# Tuning a minibinder against a Bradyrhizobium cupin

A tryptophan, the only one in its chain, sits on a strand at the binding site of our target, a cupin domain-containing protein from Bradyrhizobium. Its partner is a helical minibinder of 86 residues. All structures and outcomes here are computational estimates, and none has been measured.

Target: MIDQEIVDSQIKADRFPFPSEGEITLAVRNANYTLGPVMLHLTMKPGAIIPSHLHKNVAEVLYIIDGDFINEGKQYRAGTTLHIKAGMPHGPHSTQDGCKLLVLWTERTSHEAADLDDFIVATKTVA

Starting binder: MEEKWLSEKKMSLEEIKKEIKRVIDEDKNNPGNALFFIGHYVKRYAKQNGASIEEFEKILKFVKEAASTQDIEYMKKALKEVEKIE

Here is the predicted structure of the unmutated complex.
């Protein structure tokens, strides 16, 4: 066992495992994420959609690396950061030309491996 | 919650075995990524087939151990456990 975990820069992304439309891939960038925040690299191909949803157990930070990111009907450019509190519905997310995001799941209420069911499709309340 | 899209992709033991083999052969440098997706696949299979979580406890333990220790030998053990399921 070495005292340092080094994850090389080659991204081995796989299919986004949560409800979605289009081509969306996700790569987990911190090899031992059960000990701290989860860092993810998200790629959405043109026309991809992530429905409105919430996470019960994490706050979420989205940083737009590249492309166009449409959140709740508003377009955001690269360099924009979105902070989302745990339990707050957000989205839908979409892209016209494709986008890449860094995603951090923080303020986790459980130290278990990433909660495999912590993606709950939800619409924003009107009231 | 029950959503239409969750039932659109059927997960099979063969697909789980294929992914574990792919991680062992090709994805040694990204064990956290492998844990995340294999964990999802196993859980999805169990839910779709009404299987007891106990039938998959050993698989989930080995996948978690592979991530916690960064030791691919635990992935090989997970593969052997999946192969025991008919």

Each mutant carries substitutions in the binder and is compared with the current lead, initially the starting design.

## Mutant 1

For p.Glu19Phe, the predicted verdict is favorable. The starting design has no reliable placement on the target, whereas the mutant docks with Phe19, in helix 1, against target Asp14. Removing a negative charge near that aspartate may help, as may the ring's broad surface. This becomes the current lead.

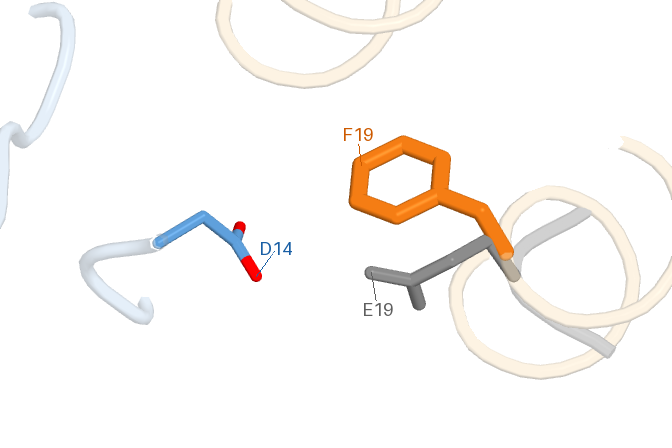
The p.Glu19Phe substitution beside target Asp14, with the old side chain gray, the new one orange and target residues blue. Dashes in these pictures mark polar contacts in a single prediction; the description keeps to bonds found in a majority of the models.

## Mutant 2

With p.Leu6Lys/p.His40Gly/p.Lys43Gly, the current lead is predicted to be outperformed. Loop residue 6 gives up target Arg15 and Ser20. In helix 2, the glycines only graze the target, where His40 lay against its Pro17 and Lys43 hydrogen-bonded to its Ala114 backbone.

The binder shifts, bringing Phe36 onto target Val38 and Tyr41 onto target Pro17. Smaller side chains may let the helix settle better, although no substitution is isolated. All three are carried forward.

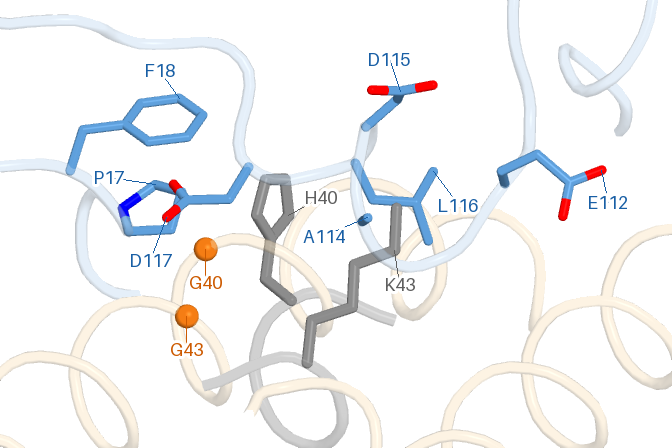
The p.His40Gly/p.Lys43Gly substitutions near target Pro17, Phe18, Ala114 and Asp117.

## Mutant 3

After p.Glu8Val/p.Lys47Tyr/p.Gln70His, predicted binding deteriorates sharply, and no credible docking remains. In the lead, loop residue Glu8 rests on target Pro19, while Gln70 only brushes the target. Lys47, in helix 2, forms a salt bridge with target Asp117 that tyrosine cannot reproduce, making it a plausible but unproven culprit.

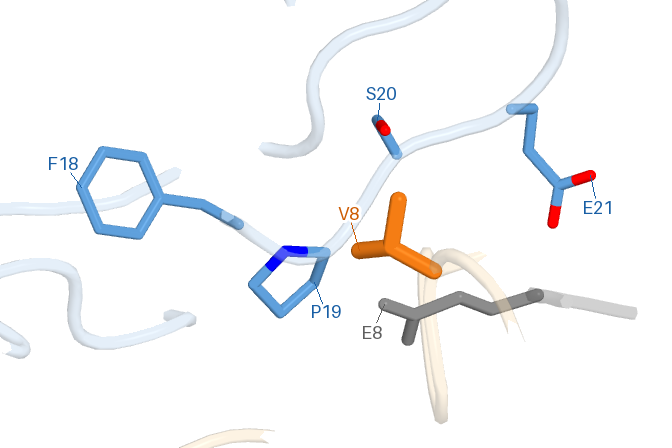
The p.Glu8Val substitution, overlaid on the lead's pose near target Phe18, Pro19, Ser20 and Glu21.

## Mutant 4

Carrying p.Glu15Lys/p.Ile53Val/p.Leu60Phe, the modelled complex appears far less stable than the lead, and its arrangement becomes uncertain. Glu15, in helix 1, pairs with target Arg15, which would repel a lysine. Loop residue Ile53 and helix 3 residue Leu60 cover target Ala114 and Ala113, respectively, so resizing them could also spoil the fit.

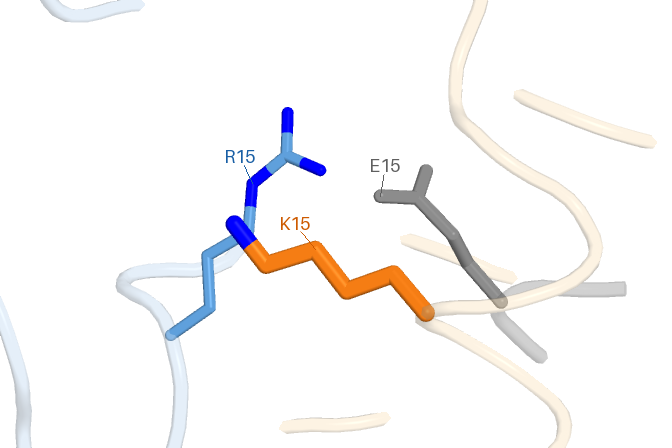
The p.Glu15Lys substitution, overlaid on the lead's pose beside target Arg15.

## Mutant 5

The effect of p.Phe19Gln on predicted binding is detrimental. Glutamine scarcely reaches target Asp14, and the binder moves, pulling Phe36 off target Pro17 and Phe18. New contacts elsewhere do not compensate. Since glutamine is also uncharged, phenylalanine probably offers useful packing beyond the simple removal of a charge.

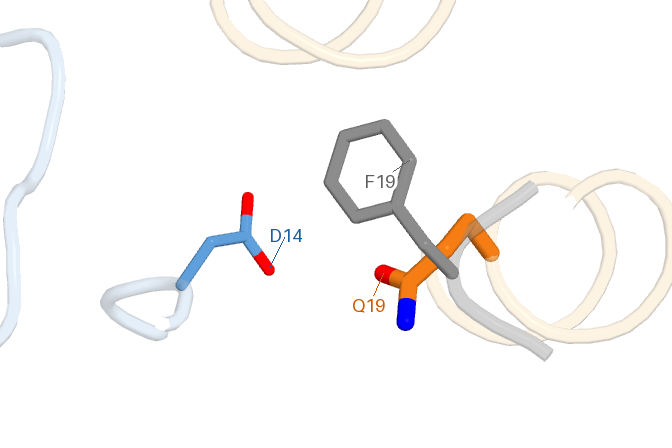
The p.Phe19Gln substitution beside target Asp14.

## Mutant 6

For p.Gly40Ala, the prediction is strongly favorable. The added methyl group meets target Asp117, which glycine only skimmed. Phe36 gains target Leu116, although some contacts around target Arg15, Pro17 and Leu26 disappear. Alanine may fill a small gap while also steadying helix 2, since it favors helices more than glycine does. This mutant takes the lead.

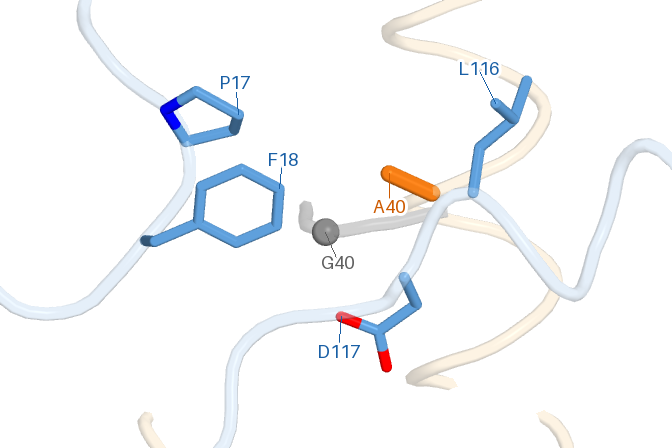
The p.Gly40Ala substitution among target Pro17, Phe18, Leu116 and Asp117.

## Mutant 7

Against p.Arg22Leu/p.Asp27Glu/p.Phe36Met, the current lead is expected to remain the better binder. Leu22, in helix 1, loses arginine's salt bridge to target Asp14, and loop residue 27 leaves target Lys12. Met36 keeps part of the hydrophobic pocket around target Trp105 but misses its Leu26, Val38 and Leu40. Both the lost charge pair and the thinner packing could contribute.

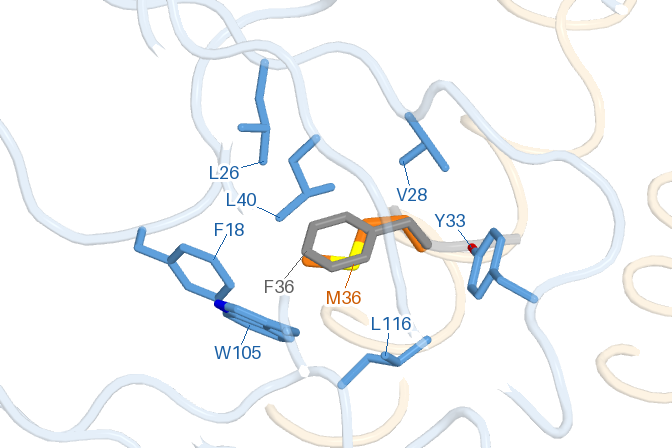
The p.Phe36Met substitution among target Phe18, Leu26, Val28, Leu40, Trp105 and Leu116.

## Mutant 8

Modelled binding weakens after p.Phe19Glu, which restores the starting residue. Glutamate trades packing on target Asp14 for a salt bridge with target Arg15. The binder shifts, losing the bridge from Glu26 to target Lys12 and the contact of Ala40 with target Asp117. A new ion pair can evidently come at the expense of the wider fit.

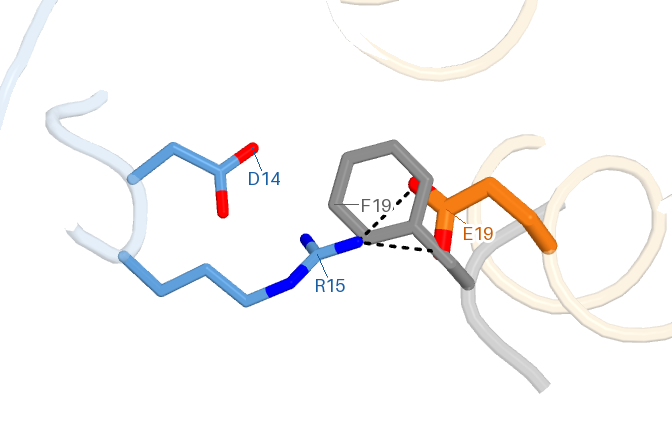
The p.Phe19Glu substitution beside target Asp14 and Arg15.

## Mutant 9

With p.Leu35Met/p.Leu60Gly/p.Ala67Gln, the computed complex looks much less stable than the lead. Residue 35, in helix 2, moves from target Tyr33 to Ala113. In helix 3, Gly60 abandons that same alanine, while Gln67 reaches target Asn32. Ile53 also loses target Ala114. Removing leucine's bulk may loosen this edge of the interface and the binder's own helix packing.

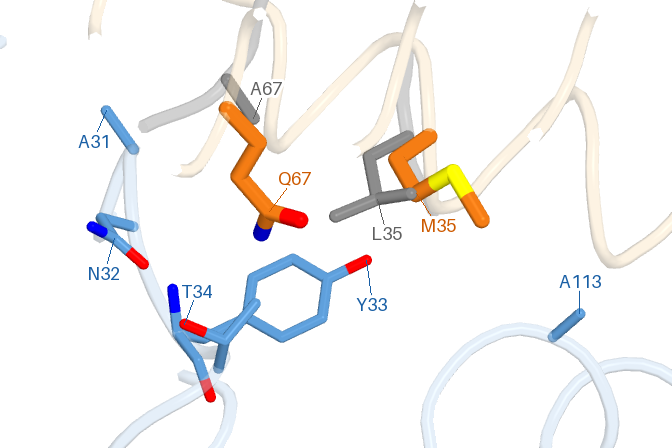
The p.Leu35Met/p.Ala67Gln substitutions near target Asn32, Tyr33 and Ala113.

## Mutant 10

The predicted effect of p.Gly39Glu/p.Arg44Met/p.Lys47Ile is severely detrimental, leaving no dependable binding orientation. In the lead, Arg44 and Lys47 both form salt bridges with target Asp117, and Arg44 also hydrogen-bonds to the target's Pro17 backbone. Nonpolar side chains can do neither. Glutamate may additionally crowd target Ala113, Ala114 and Leu116, which Gly39 just brushes.

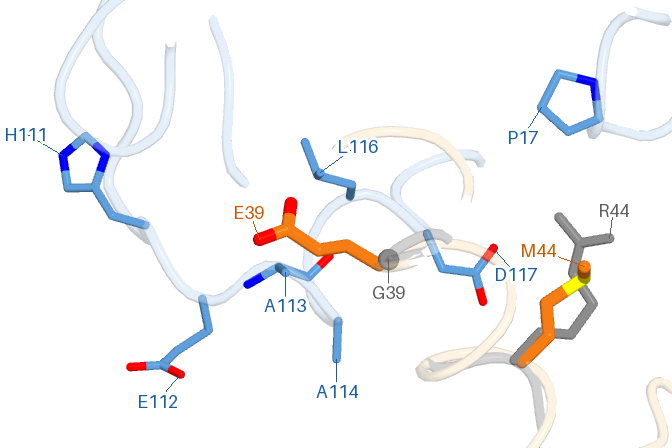
The p.Gly39Glu/p.Arg44Met substitutions, overlaid on the lead's pose near target Pro17, Ala113, Leu116 and Asp117.

## Mutant 11

For p.Asp27Asn/p.Gly39Asn/p.Lys64Gln, the computed outcome is unfavorable. Asn39 gains a hydrogen bond to the target's Ala113 backbone, but residue 27 leaves target Lys12, and residue 64, in helix 3, loosens its hold on target Thr34. Phe36 also loses target Val38. A side chain at position 39 may nudge helix 2 out of place, though the substitutions cannot be separated.

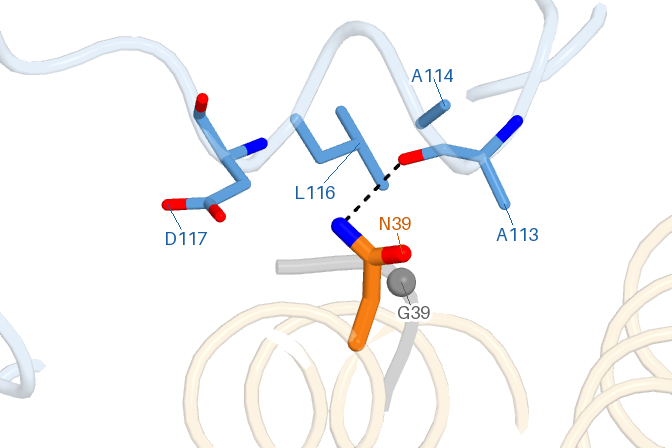
The p.Gly39Asn substitution near target Ala113, Ala114, Leu116 and Asp117.

## Mutant 12

Faced with p.Arg22Trp/p.Glu26Asp/p.Ala40Leu, the current lead is predicted to stay ahead. Trp22 lies against target Lys12 but forfeits the bridge to target Asp14, while Asp26 preserves its pairing with that lysine. Leu40 reaches more of the target than alanine does, yet Phe36 loses target Phe18 and Tyr41 loses target Pro17. The larger side chain may be displacing its neighbors.

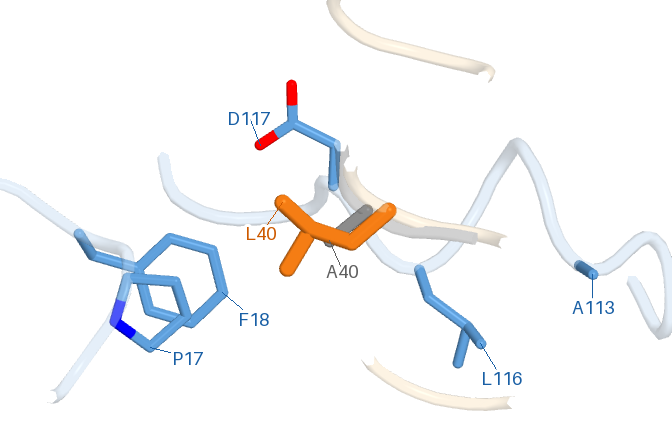
The p.Ala40Leu substitution among target Pro17, Phe18, Leu116 and Asp117.

## Mutant 13

Predicted binding falls steeply after p.Lys4Leu/p.Phe36Leu/p.Lys47Met. Loop residue 4 loses its salt bridge with target Glu21, and residue 47 loses its bridge with target Asp117. Leu36 still touches target Leu40 and Trp105 but leaves the rest of the pocket. Like methionine, leucine seems a poor replacement for the ring, although the lost charges confound the comparison.

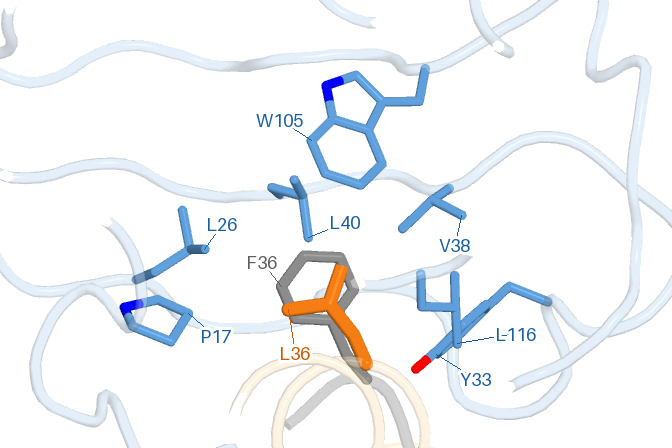
The p.Phe36Leu substitution among target Leu26, Val38, Leu40, Trp105 and Leu116.

## Mutant 14

Bearing p.Glu26Met, the complex is predicted to be far less stable than the lead, and no convincing placement emerges. Glu26, in helix 1, forms a salt bridge with target Lys12. Methionine offers similar length without the charge, so this single substitution suggests that the ion pair helps fix the binder's position.

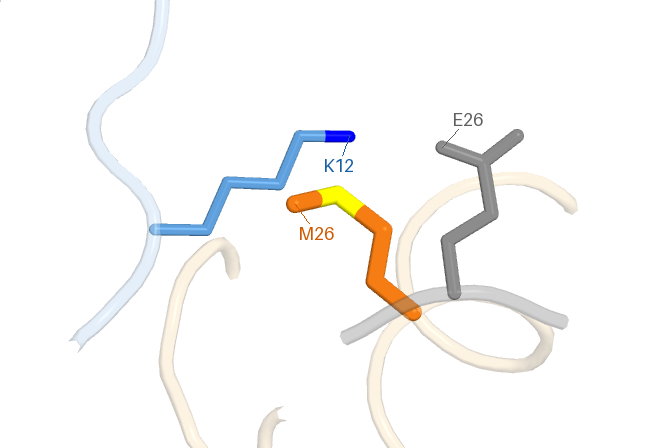
The p.Glu26Met substitution, overlaid on the lead's pose beside target Lys12.

## Mutant 15

The effect of p.Lys4His/p.Asp27Asn/p.Asn33Gln on modelled binding is favorable. His4 gives up the bridge to target Glu21, and Asn27 leaves target Lys12. Gln33, in helix 2, keeps asparagine's packing and hydrogen bond at target Val28 and adds a bond to the target's Lys12 backbone. Phe37 regains target Leu26, while Ala40 loses target Asp117.

Glutamine's longer reach is a plausible explanation, but it is not tested alone. All three substitutions enter the current lead.

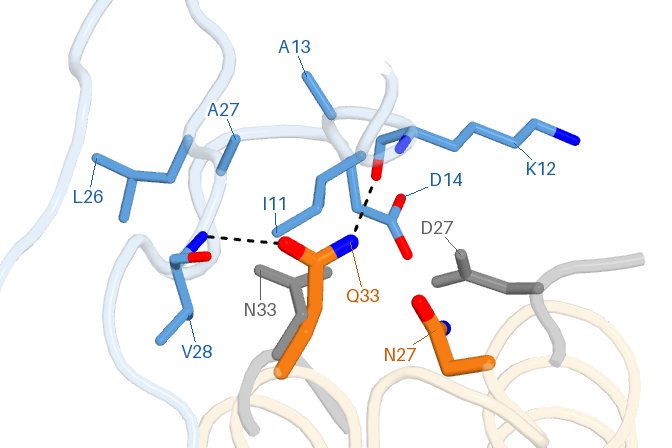
The p.Asp27Asn/p.Asn33Gln substitutions near target Lys12, Asp14, Leu26 and Val28.

## Mutant 16

For p.Lys6Leu, the prediction is essentially no effect. Lys6 has no persistent target contact, and leucine only grazes target Pro19 and Ser20. This loop position appears tolerant, hinting that the gain in mutant 2 came from helix 2. The lead keeps lysine.

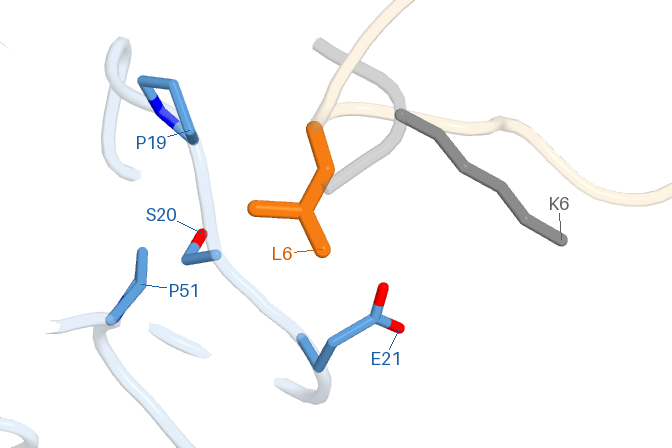
The p.Lys6Leu substitution near target Pro19, Ser20, Glu21 and Pro51.

## The resulting design

The best design overall is mutant 15, which carries p.Lys4His/p.Leu6Lys/p.Glu19Phe/p.Asp27Asn/p.Asn33Gln/p.His40Ala/p.Lys43Gly. It has a confidently modelled interface and is predicted to bind far better than the start.

Final binder: MEEHWKSEKKMSLEEIKKFIKRVIDENKNNPGQALFFIGAYVGRYAKQNGASIEEFEKILKFVKEAASTQDIEYMKKALKEVEKIE

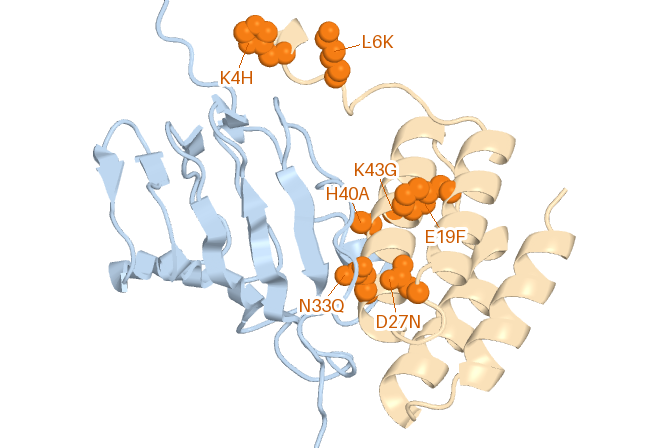
The whole final complex, with the target pale blue, the binder pale orange and side chains that differ from the start as orange spheres.

## What this target wants

The predictions favor an aromatic anchor on helix 2. Binder Phe36 fills the pocket formed by target Phe18, Leu26, Val28, Val38, Leu40, Trp105 and Leu116, supported by binder Leu35, Phe37 and Tyr41. At the edges, binder Trp5 covers target Pro19, Ile49 and Pro51, while binder Ile53 and Leu60 cover target Ala114 and Ala113.

Complementary charges surround the anchor: an acid at binder position 26 for target Lys12, arginine at 22 for target Asp14, and bases at 44 and 47 for target Asp117. Only position 26 is tested alone. Binder Gln33 supplies hydrogen bonds to the target backbone.

The models also favor small residues at binder positions 39, 40 and 43, with alanine clearly ahead of glycine at 40. Phenylalanine outperforms glutamine and glutamate at 19, although it is not a prominent contact in the final model. The predictions argue against stripping away those charges, replacing the anchor's ring, or adding bulk that gains a local contact while unseating its neighbors.